A methionine in one of the target's helices lies at the heart of the site, flanked by aromatic and aliphatic side chains. The target is an Rrf2 family transcriptional regulator from Christensenella, and the binder is a 63-residue minibinder that meets it through an N-terminal loop and helices 1 and 3.

Target sequence: MKKFQTTLGYALRILYYLGKNGERLATGTEISLALGISYEYLSKVLAKLRENSMIQSEQGRDGGYRIVKGIEQISVYEVIKAIEGTLELYESPKSACKYDGEDEIVRYFNDVKKQMEVYLKEMSVKDLFSQKTYLQERADAAKSC

Starting binder: EVSLSAESIAEIIEIIEDARGIEDDPLVDRLIELIDEYEETGDEETLIQILDAIIEILEELRQ

A model of the two together, with the target as the first chain:
């Protein structure tokens, strides 16, 4: 089993959490407790989100973090780009193609990749989490009690 | 522009399914198994099976 991508997964969860808070700022401690993520790791993810202008920080006694725009306006693709940057791939390397049949496989791969990219561009952070299962909604409700 | 590999696509699918509370999706398990096989063999047929599996998962996710 491959270890899961904690940075991207947490970035998406942080954005969703902040988006639910409306105008209210959330401290790093609040976010850490709400998501069950160590403060040390959280700080790294918040820095990446801030560097990519997806969140803002405000300083001072009542400071904290807020989302820059609504979660219905942020696509999952945008978050991937912000967190992963330019991701290298085994791709469509021109060096691998020597036969006509390989051109068709490369075309199929690029078509599938494009379909995935379109899917991710059309899915907002809000859309991603709005289709929670029954168990996820129960967990969120229990936290409120 | 993000370049996506089959491994990156599988990891993104796992994140999506986790957010939706989907556990132990056999389509994803199969996809991961095919990716591991392709890394060992480089077999074109395995790559086609990976691509087919990704399409099947996308159809599932659009529901």
């Amino acid at each position: 089993m491959k270890k899961f991508q904690t940075t991207l997964g947490y970035a998406l969860r942080i954005l969703y959490y902040l988006g639910k808070n409306g105008e209210r700022l959330a401290t790093g401690t609040e976010i850490s407790l709400a998501l069950g993520i160590s403060y040390e790791y959280l700080s790294k993810v918040l820095a990446k989100l801030r560097e990519n202008s997806m969140i803002q920080s405000e300083q001072g006694r009542d400071g904290g973090y807020r989302i820059v725009k609504g979660i219905e306006q942020i696509s999952v693709y945008e978050v991937i780009k912000a967190i992963e940057g330019t991701l290298e791939l085994y791709e469509s390397p021109k060096s691998a193609c020597k036969y006509d049949g390989e051109d068709e496989i490369v075309r199929y791969f690029n078509d599938v990749k494009k379909q995935m990219e379109v899917y991710l561009k059309e899915m907002s952070v809000k859309d991603l989490f709005s289709q929670k299962t029954y168990l996820q909604e129960r967990a969120d409700a229990a936290k409120s009690c | 522009e993000v370049s996506l590999s089959a491994e990156s696509i599988a990891e993104i699918i796992e994140i999506i399914e986790d957010a939706r509370g989907i556990e132990d999706d056999p389509l994803v398990d199969r996809l991961i198994e095919l990716i591991d096989e392709y890394e060992e063999t480089g077999d074109e047929e395995t790559l086609i099976q990976i691509l087919d599996a990704i399409i099947e998962i996308l159809e599932e996710l659009r529901q």

All structures and effects on binding are computed from a predicted interface, not measured. Each step mutates the parent, the best design so far, and only predicted improvements are carried forward. Residues numbered above 63, including that central Met116, are the target's; the rest are the binder's unless marked otherwise.

For L61V with R62K, the predicted binding verdict is unfavorable. At the end of helix 3, Val61 still meets Tyr119, but Lys62 gives up the arginine's contact with that ring and only grazes Gln115 as the pose shifts. Thinner coverage of Tyr119 may be the cost.

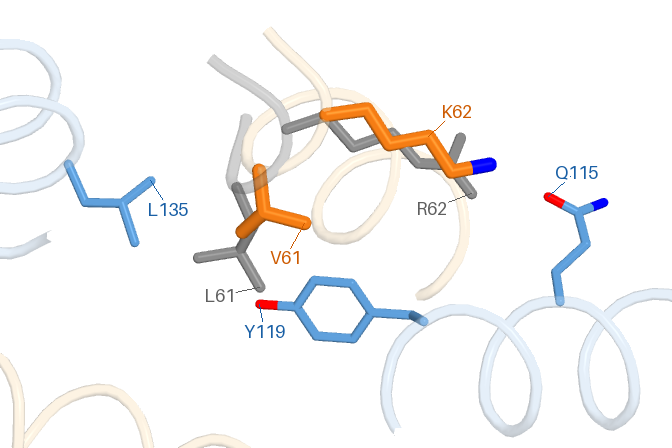
L61V and R62K near Gln115 and Tyr119, with old side chains gray, new ones orange and target residues blue. In every panel, a dashed line is a polar contact in that particular model; the text goes by what most predictions agree on, which may be fewer bonds.

With I9M, the binder likely ranks above the parent. Ile9 in helix 1 rests on Met116, whereas Met9 also reaches Phe109, Val112 and Lys113. The longer, flexible side chain appears to fill this largely nonpolar surface better. The variant becomes the parent.

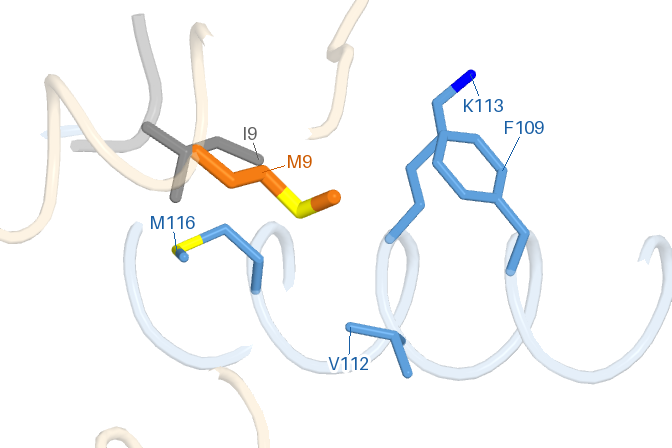
I9M among Phe109, Val112, Lys113 and Met116.

The computed outcome of A6Y with I12M is no real change in binding. In helix 1, Tyr6 settles against Phe109, which alanine only brushes. Met12 keeps Ile80 and Leu120 while trading target Phe4 for target Leu8, plausibly an even hydrophobic exchange.

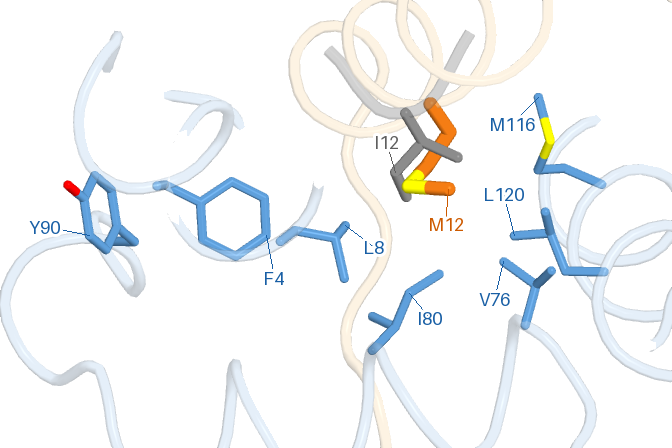
I12M with target Phe4, Leu8, Ile80 and Leu120.

Against the parent, A6S with L51Q is predicted to bind worse. Ser6 gains hydrogen bonds to Glu91, but the pose shifts and Val2 loses its backbone hydrogen bond to Tyr77. Gln51 in helix 3 keeps leucine's neighbors, Tyr108, Phe109 and Val112, which probably suit a polar amide poorly.

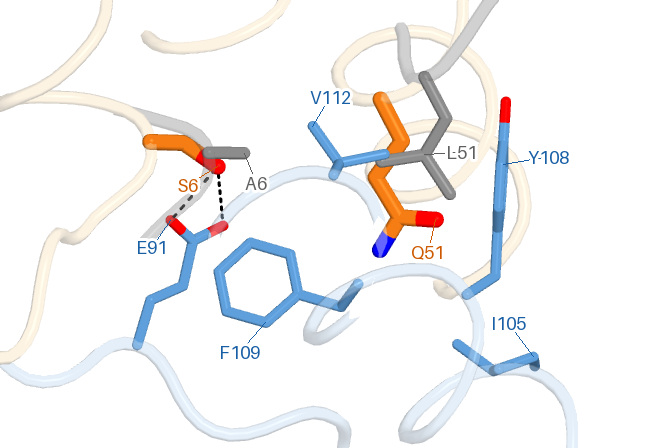
A6S and L51Q with Glu91, Tyr108, Phe109 and Val112.

For L4W with E60M, the modelled verdict is neutral. Leu4 in the loop lies against Lys113 and Met116, while the bulky Trp4 merely skims Glu88. Position 60 in helix 3 goes from grazing Tyr134 to having no stable partner. The contacts do not explain why these losses are tolerated.

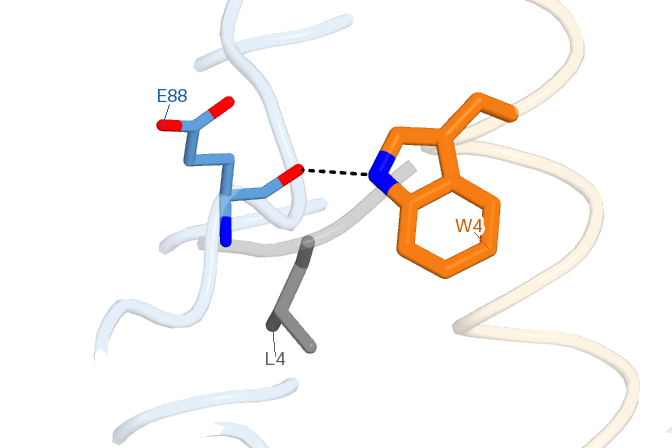
L4W near Glu88, with the old binder overlaid on the new pose.

With E1S and R20N, the binder likely ranks below the parent. Ser1 removes a like-charge pairing with Glu117. Asn20 in helix 1 keeps arginine's hydrogen bond to the Leu128 backbone and adds one to that of Gln131. These contacts look benign and leave the decline unexplained.

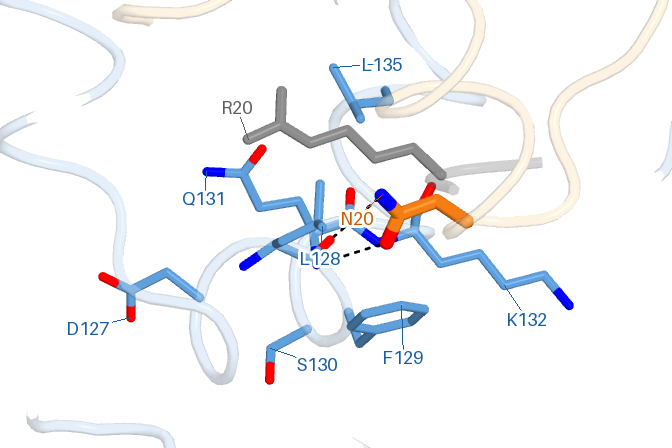
R20N beside Leu128 and Gln131.

The expected outcome of L51Q with L58V is a large loss of binding. Gln51 exchanges Tyr108 for Tyr90, the shorter Val58 loses Gln115, and the shifted pose takes Leu4 off Met116. Together the mutations probably erode the hydrophobic face of helix 3.

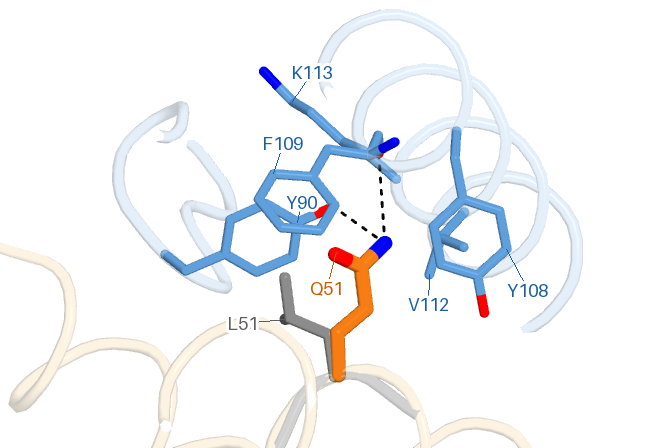
L51Q near Tyr90, Phe109 and Val112, with the old binder overlaid on the new pose.

Relative to the parent, L4F with R62I is predicted to be far worse. Phe4 leaves Lys113 for a patch including Ile80, Leu87 and Leu89, and Ile62 adds Met123 to its Tyr119 contact. The pose shifts, however, and Met9 loses Phe109 and Val112, so the new packing may come at the expense of the overall fit.

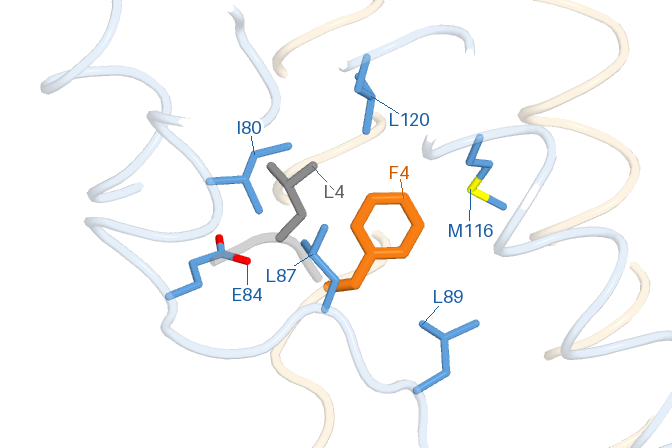
L4F among Ile80, Leu87, Leu89 and Met116, with the old binder overlaid on the new pose.

For I15H with R20F, the computed verdict is strongly unfavorable. In the parent's helix 1, Ile15 sits against target Gln5, Leu8 and Gly9, and Arg20 bonds to the Leu128 backbone. The variant cannot be placed reliably on the target, so its contacts are unknown.

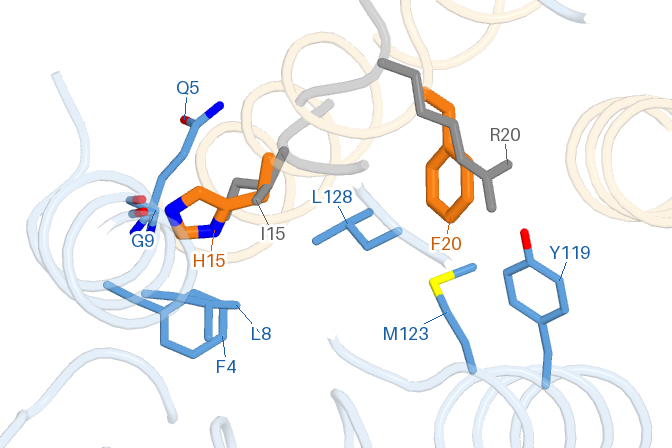
I15H and R20F laid onto the parent's pose, near target Gln5, Leu8, Gly9 and Leu128.

With I16M, the binder likely ranks far below the parent. Both side chains touch Met123 and Leu128 from helix 1, but the pose shifts: Val2 leaves Tyr77 and Lys81, and Leu4 forms backbone hydrogen bonds with Glu88 and Leu89. Isoleucine's branched shape may help hold the helix in place.

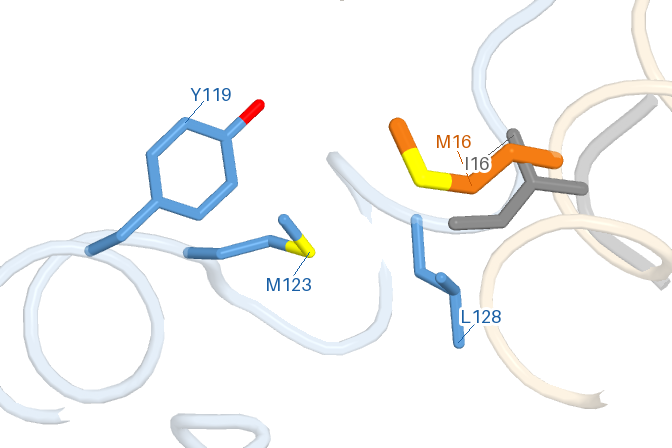
I16M beside Met123 and Leu128, with the old binder overlaid on the new pose.

The predicted outcome of E44H with I55M is essentially unchanged binding. In helix 3, His44 stays on Ile105 and removes a negative charge near Glu102, while Met55 keeps Val112 and adds Gln115. In the shifted pose Leu58 loses Gln115, so the changes may cancel.

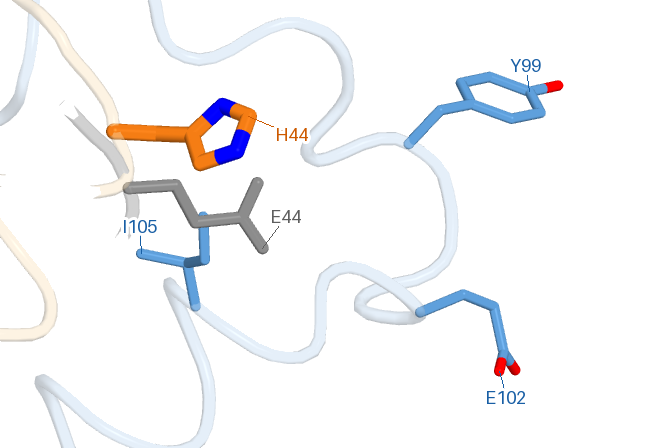
E44H with Tyr99, Glu102 and Ile105.

Compared with the parent, V2M with E44H is expected to bind worse. His44 adds Tyr99, but the pose shifts and Met2 loses valine's hold on Tyr77, Ile80 and Lys81. Since E44H is tolerated in the previous pairing, V2M is the likelier cause, though it is not tested alone.

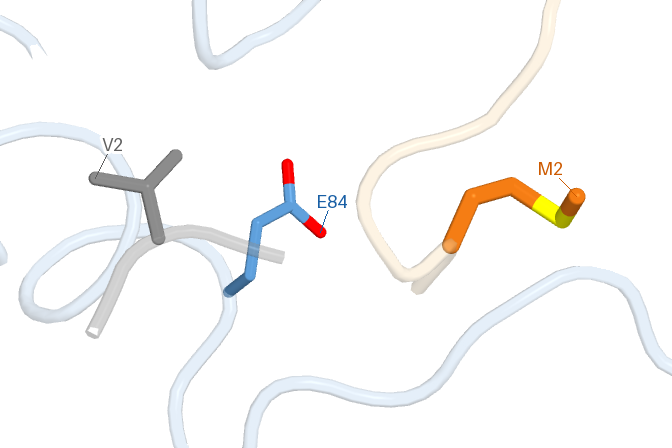
V2M near Glu84, with the old binder overlaid on the new pose.

For R20F alone, the predicted verdict is unfavorable. The ring lies against Met123, Leu128 and Gln131 but cannot replace arginine's hydrogen bond to the Leu128 backbone. The earlier Asn20 variant keeps that bond and also declines, albeit alongside E1S, so arginine's length or charge may matter too.

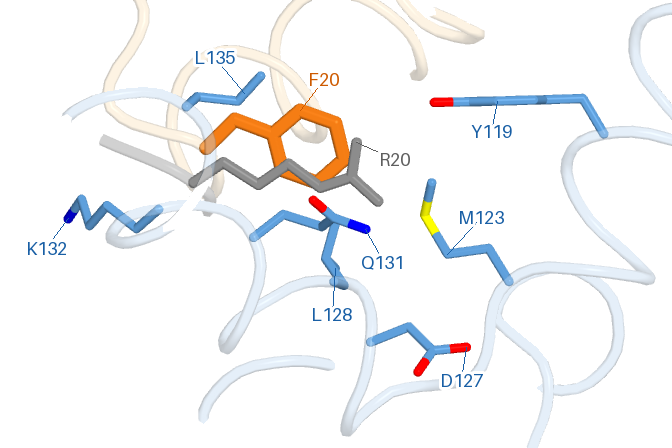
R20F with Met123, Leu128 and Gln131.

With E14D, the binder likely ranks alongside the parent. Glu14 in helix 1 only brushes target Gln5, and after a pose shift Asp14 only brushes target Met1. Shortening such a peripheral side chain while keeping its charge seems to matter little.

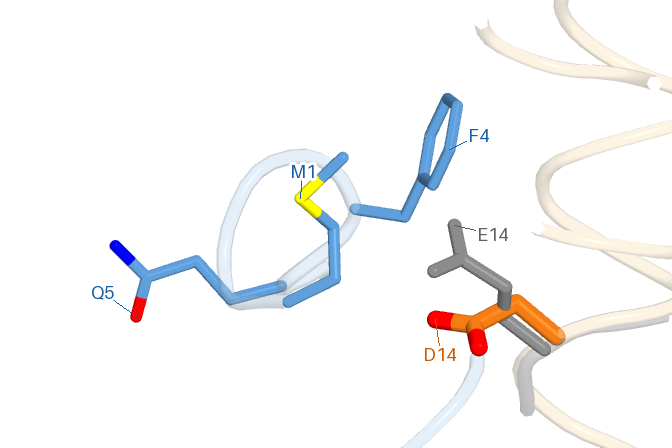
E14D near target Met1, Phe4 and Gln5.

The modelled outcome of A19D is a large loss of binding. Ala19 in helix 1 nestles against Leu128 and Phe129, whereas Asp19 keeps only Phe129. The pose shifts, pulling Met9 off Phe109, Val112 and Lys113. A carboxylate is probably costly to bury in this nonpolar patch.

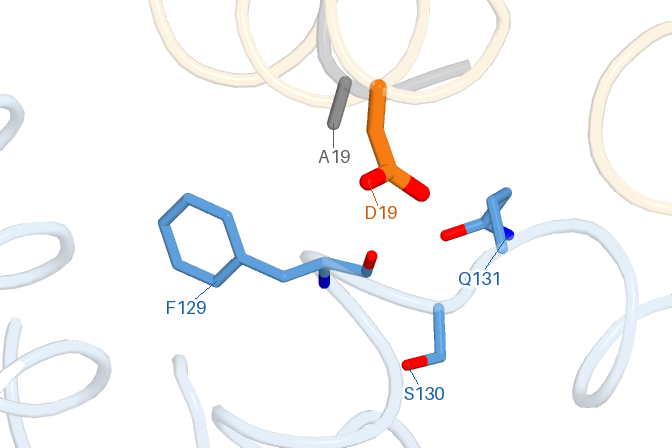
A19D near Phe129, with the old binder overlaid on the new pose.

Against the parent, I16E is computed to be worse. The binder adopts a different pose, with Glu16 on Tyr108 instead of Met123 and Leu128. Those hydrophobic residues presumably make poor partners for a charge.

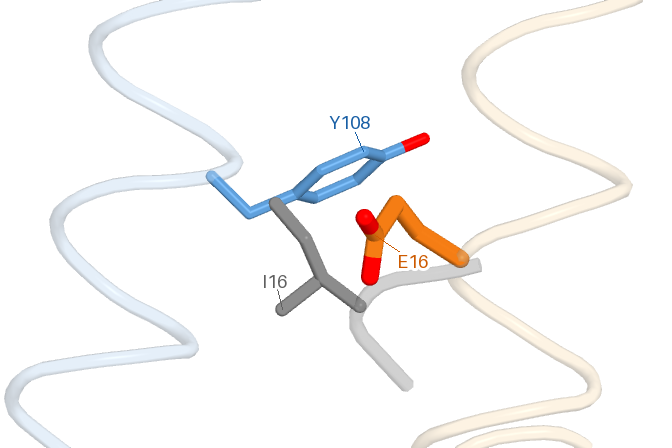
I16E beside Tyr108, with the old binder overlaid on the new pose.

For V2I, the expected verdict is neutral. Ile2 retains Tyr77, Ile80 and Lys81 and adds Glu84, while the backbone hydrogen bond to Tyr77 passes to Glu1. Another branched aliphatic residue apparently does the same job as valine.

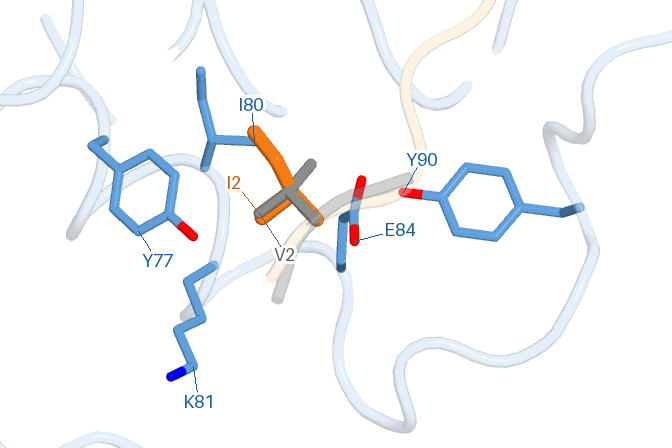
V2I with Tyr77, Ile80, Lys81 and Glu84.

With E11Q and A19I, the binder likely ranks above the parent. In helix 1, position 11 moves from target Lys2 to target Phe4 and Gln5, and Ile19 reaches target Leu12 as well as Leu128 and Phe129. Glu14 gains a hydrogen bond to target Gln5 and Asp18 a salt bridge to target Arg13, although Met9 loses Val112 and Lys113. Fuller nonpolar packing may seat the helix better, but neither mutation is isolated. Both pass into the new parent.

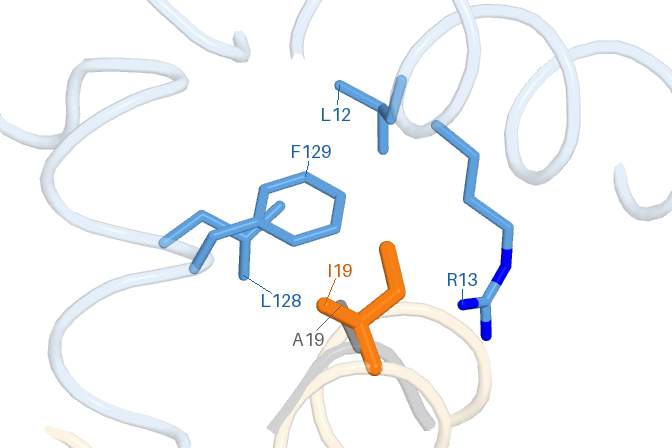
A19I among target Leu12, Arg13, Leu128 and Phe129.

The predicted outcome of S8M is no appreciable change in binding. Met8 in helix 1 rests on target Phe4, which serine hardly reaches, but the loop loses contact with Ser95 and Glu117, perhaps offsetting the gain.

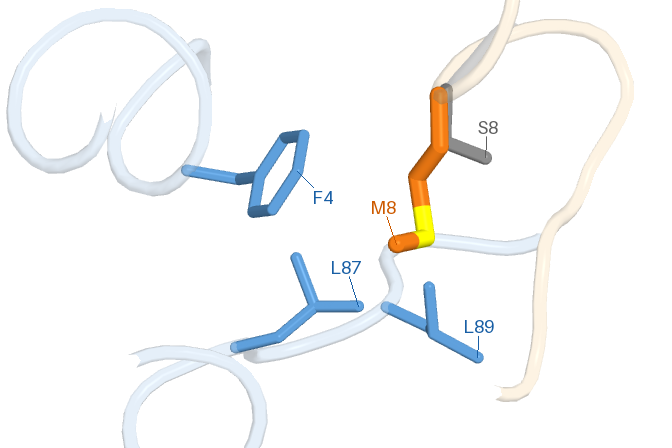
S8M with target Phe4, Leu87 and Leu89.

The best design carries I9M, E11Q and A19I. Its interface is modelled with confidence, and it is predicted to bind far better than the starting binder.

Final binder: EVSLSAESMAQIIEIIEDIRGIEDDPLVDRLIELIDEYEETGDEETLIQILDAIIEILEELRQ

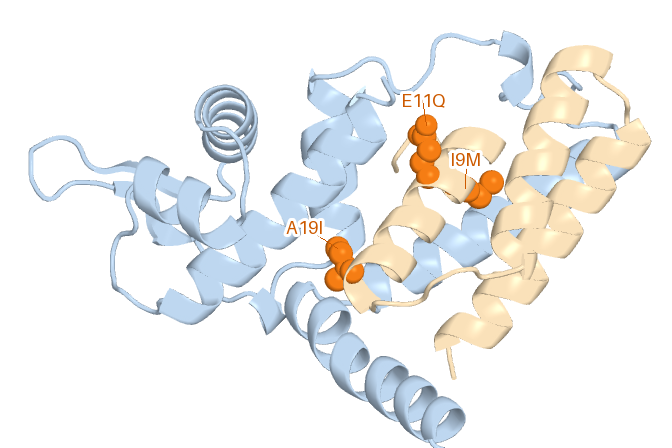
The final complex, with the target pale blue, the binder pale orange and the I9M, E11Q and A19I side chains as orange spheres.

The predictions favor a broad hydrophobic face with polar contacts at its edges. On helix 1, that means methionine at position 9 against Phe109 and Met116, isoleucine at 16 against Met123 and Leu128, and isoleucine at 19 against target Leu12, Leu128 and Phe129, together with glutamine at 11. Ile12 and Ile15 extend this face, while Glu14, Asp18 and Arg20 supply hydrogen bonds and a salt bridge. On helix 3, the favored design keeps Leu51 and Leu58 along the stretch from Tyr108 to Tyr119, with Leu61 and Arg62 covering Tyr119. In the loop, valine or isoleucine suits position 2.

The predictions disfavor acidic residues at 16 or 19, methionine at 16, phenylalanine at 20, and combinations that put glutamine at 51. Extra local contacts alone are a poor guide, particularly when they come with a shift in pose that disturbs the rest of the interface.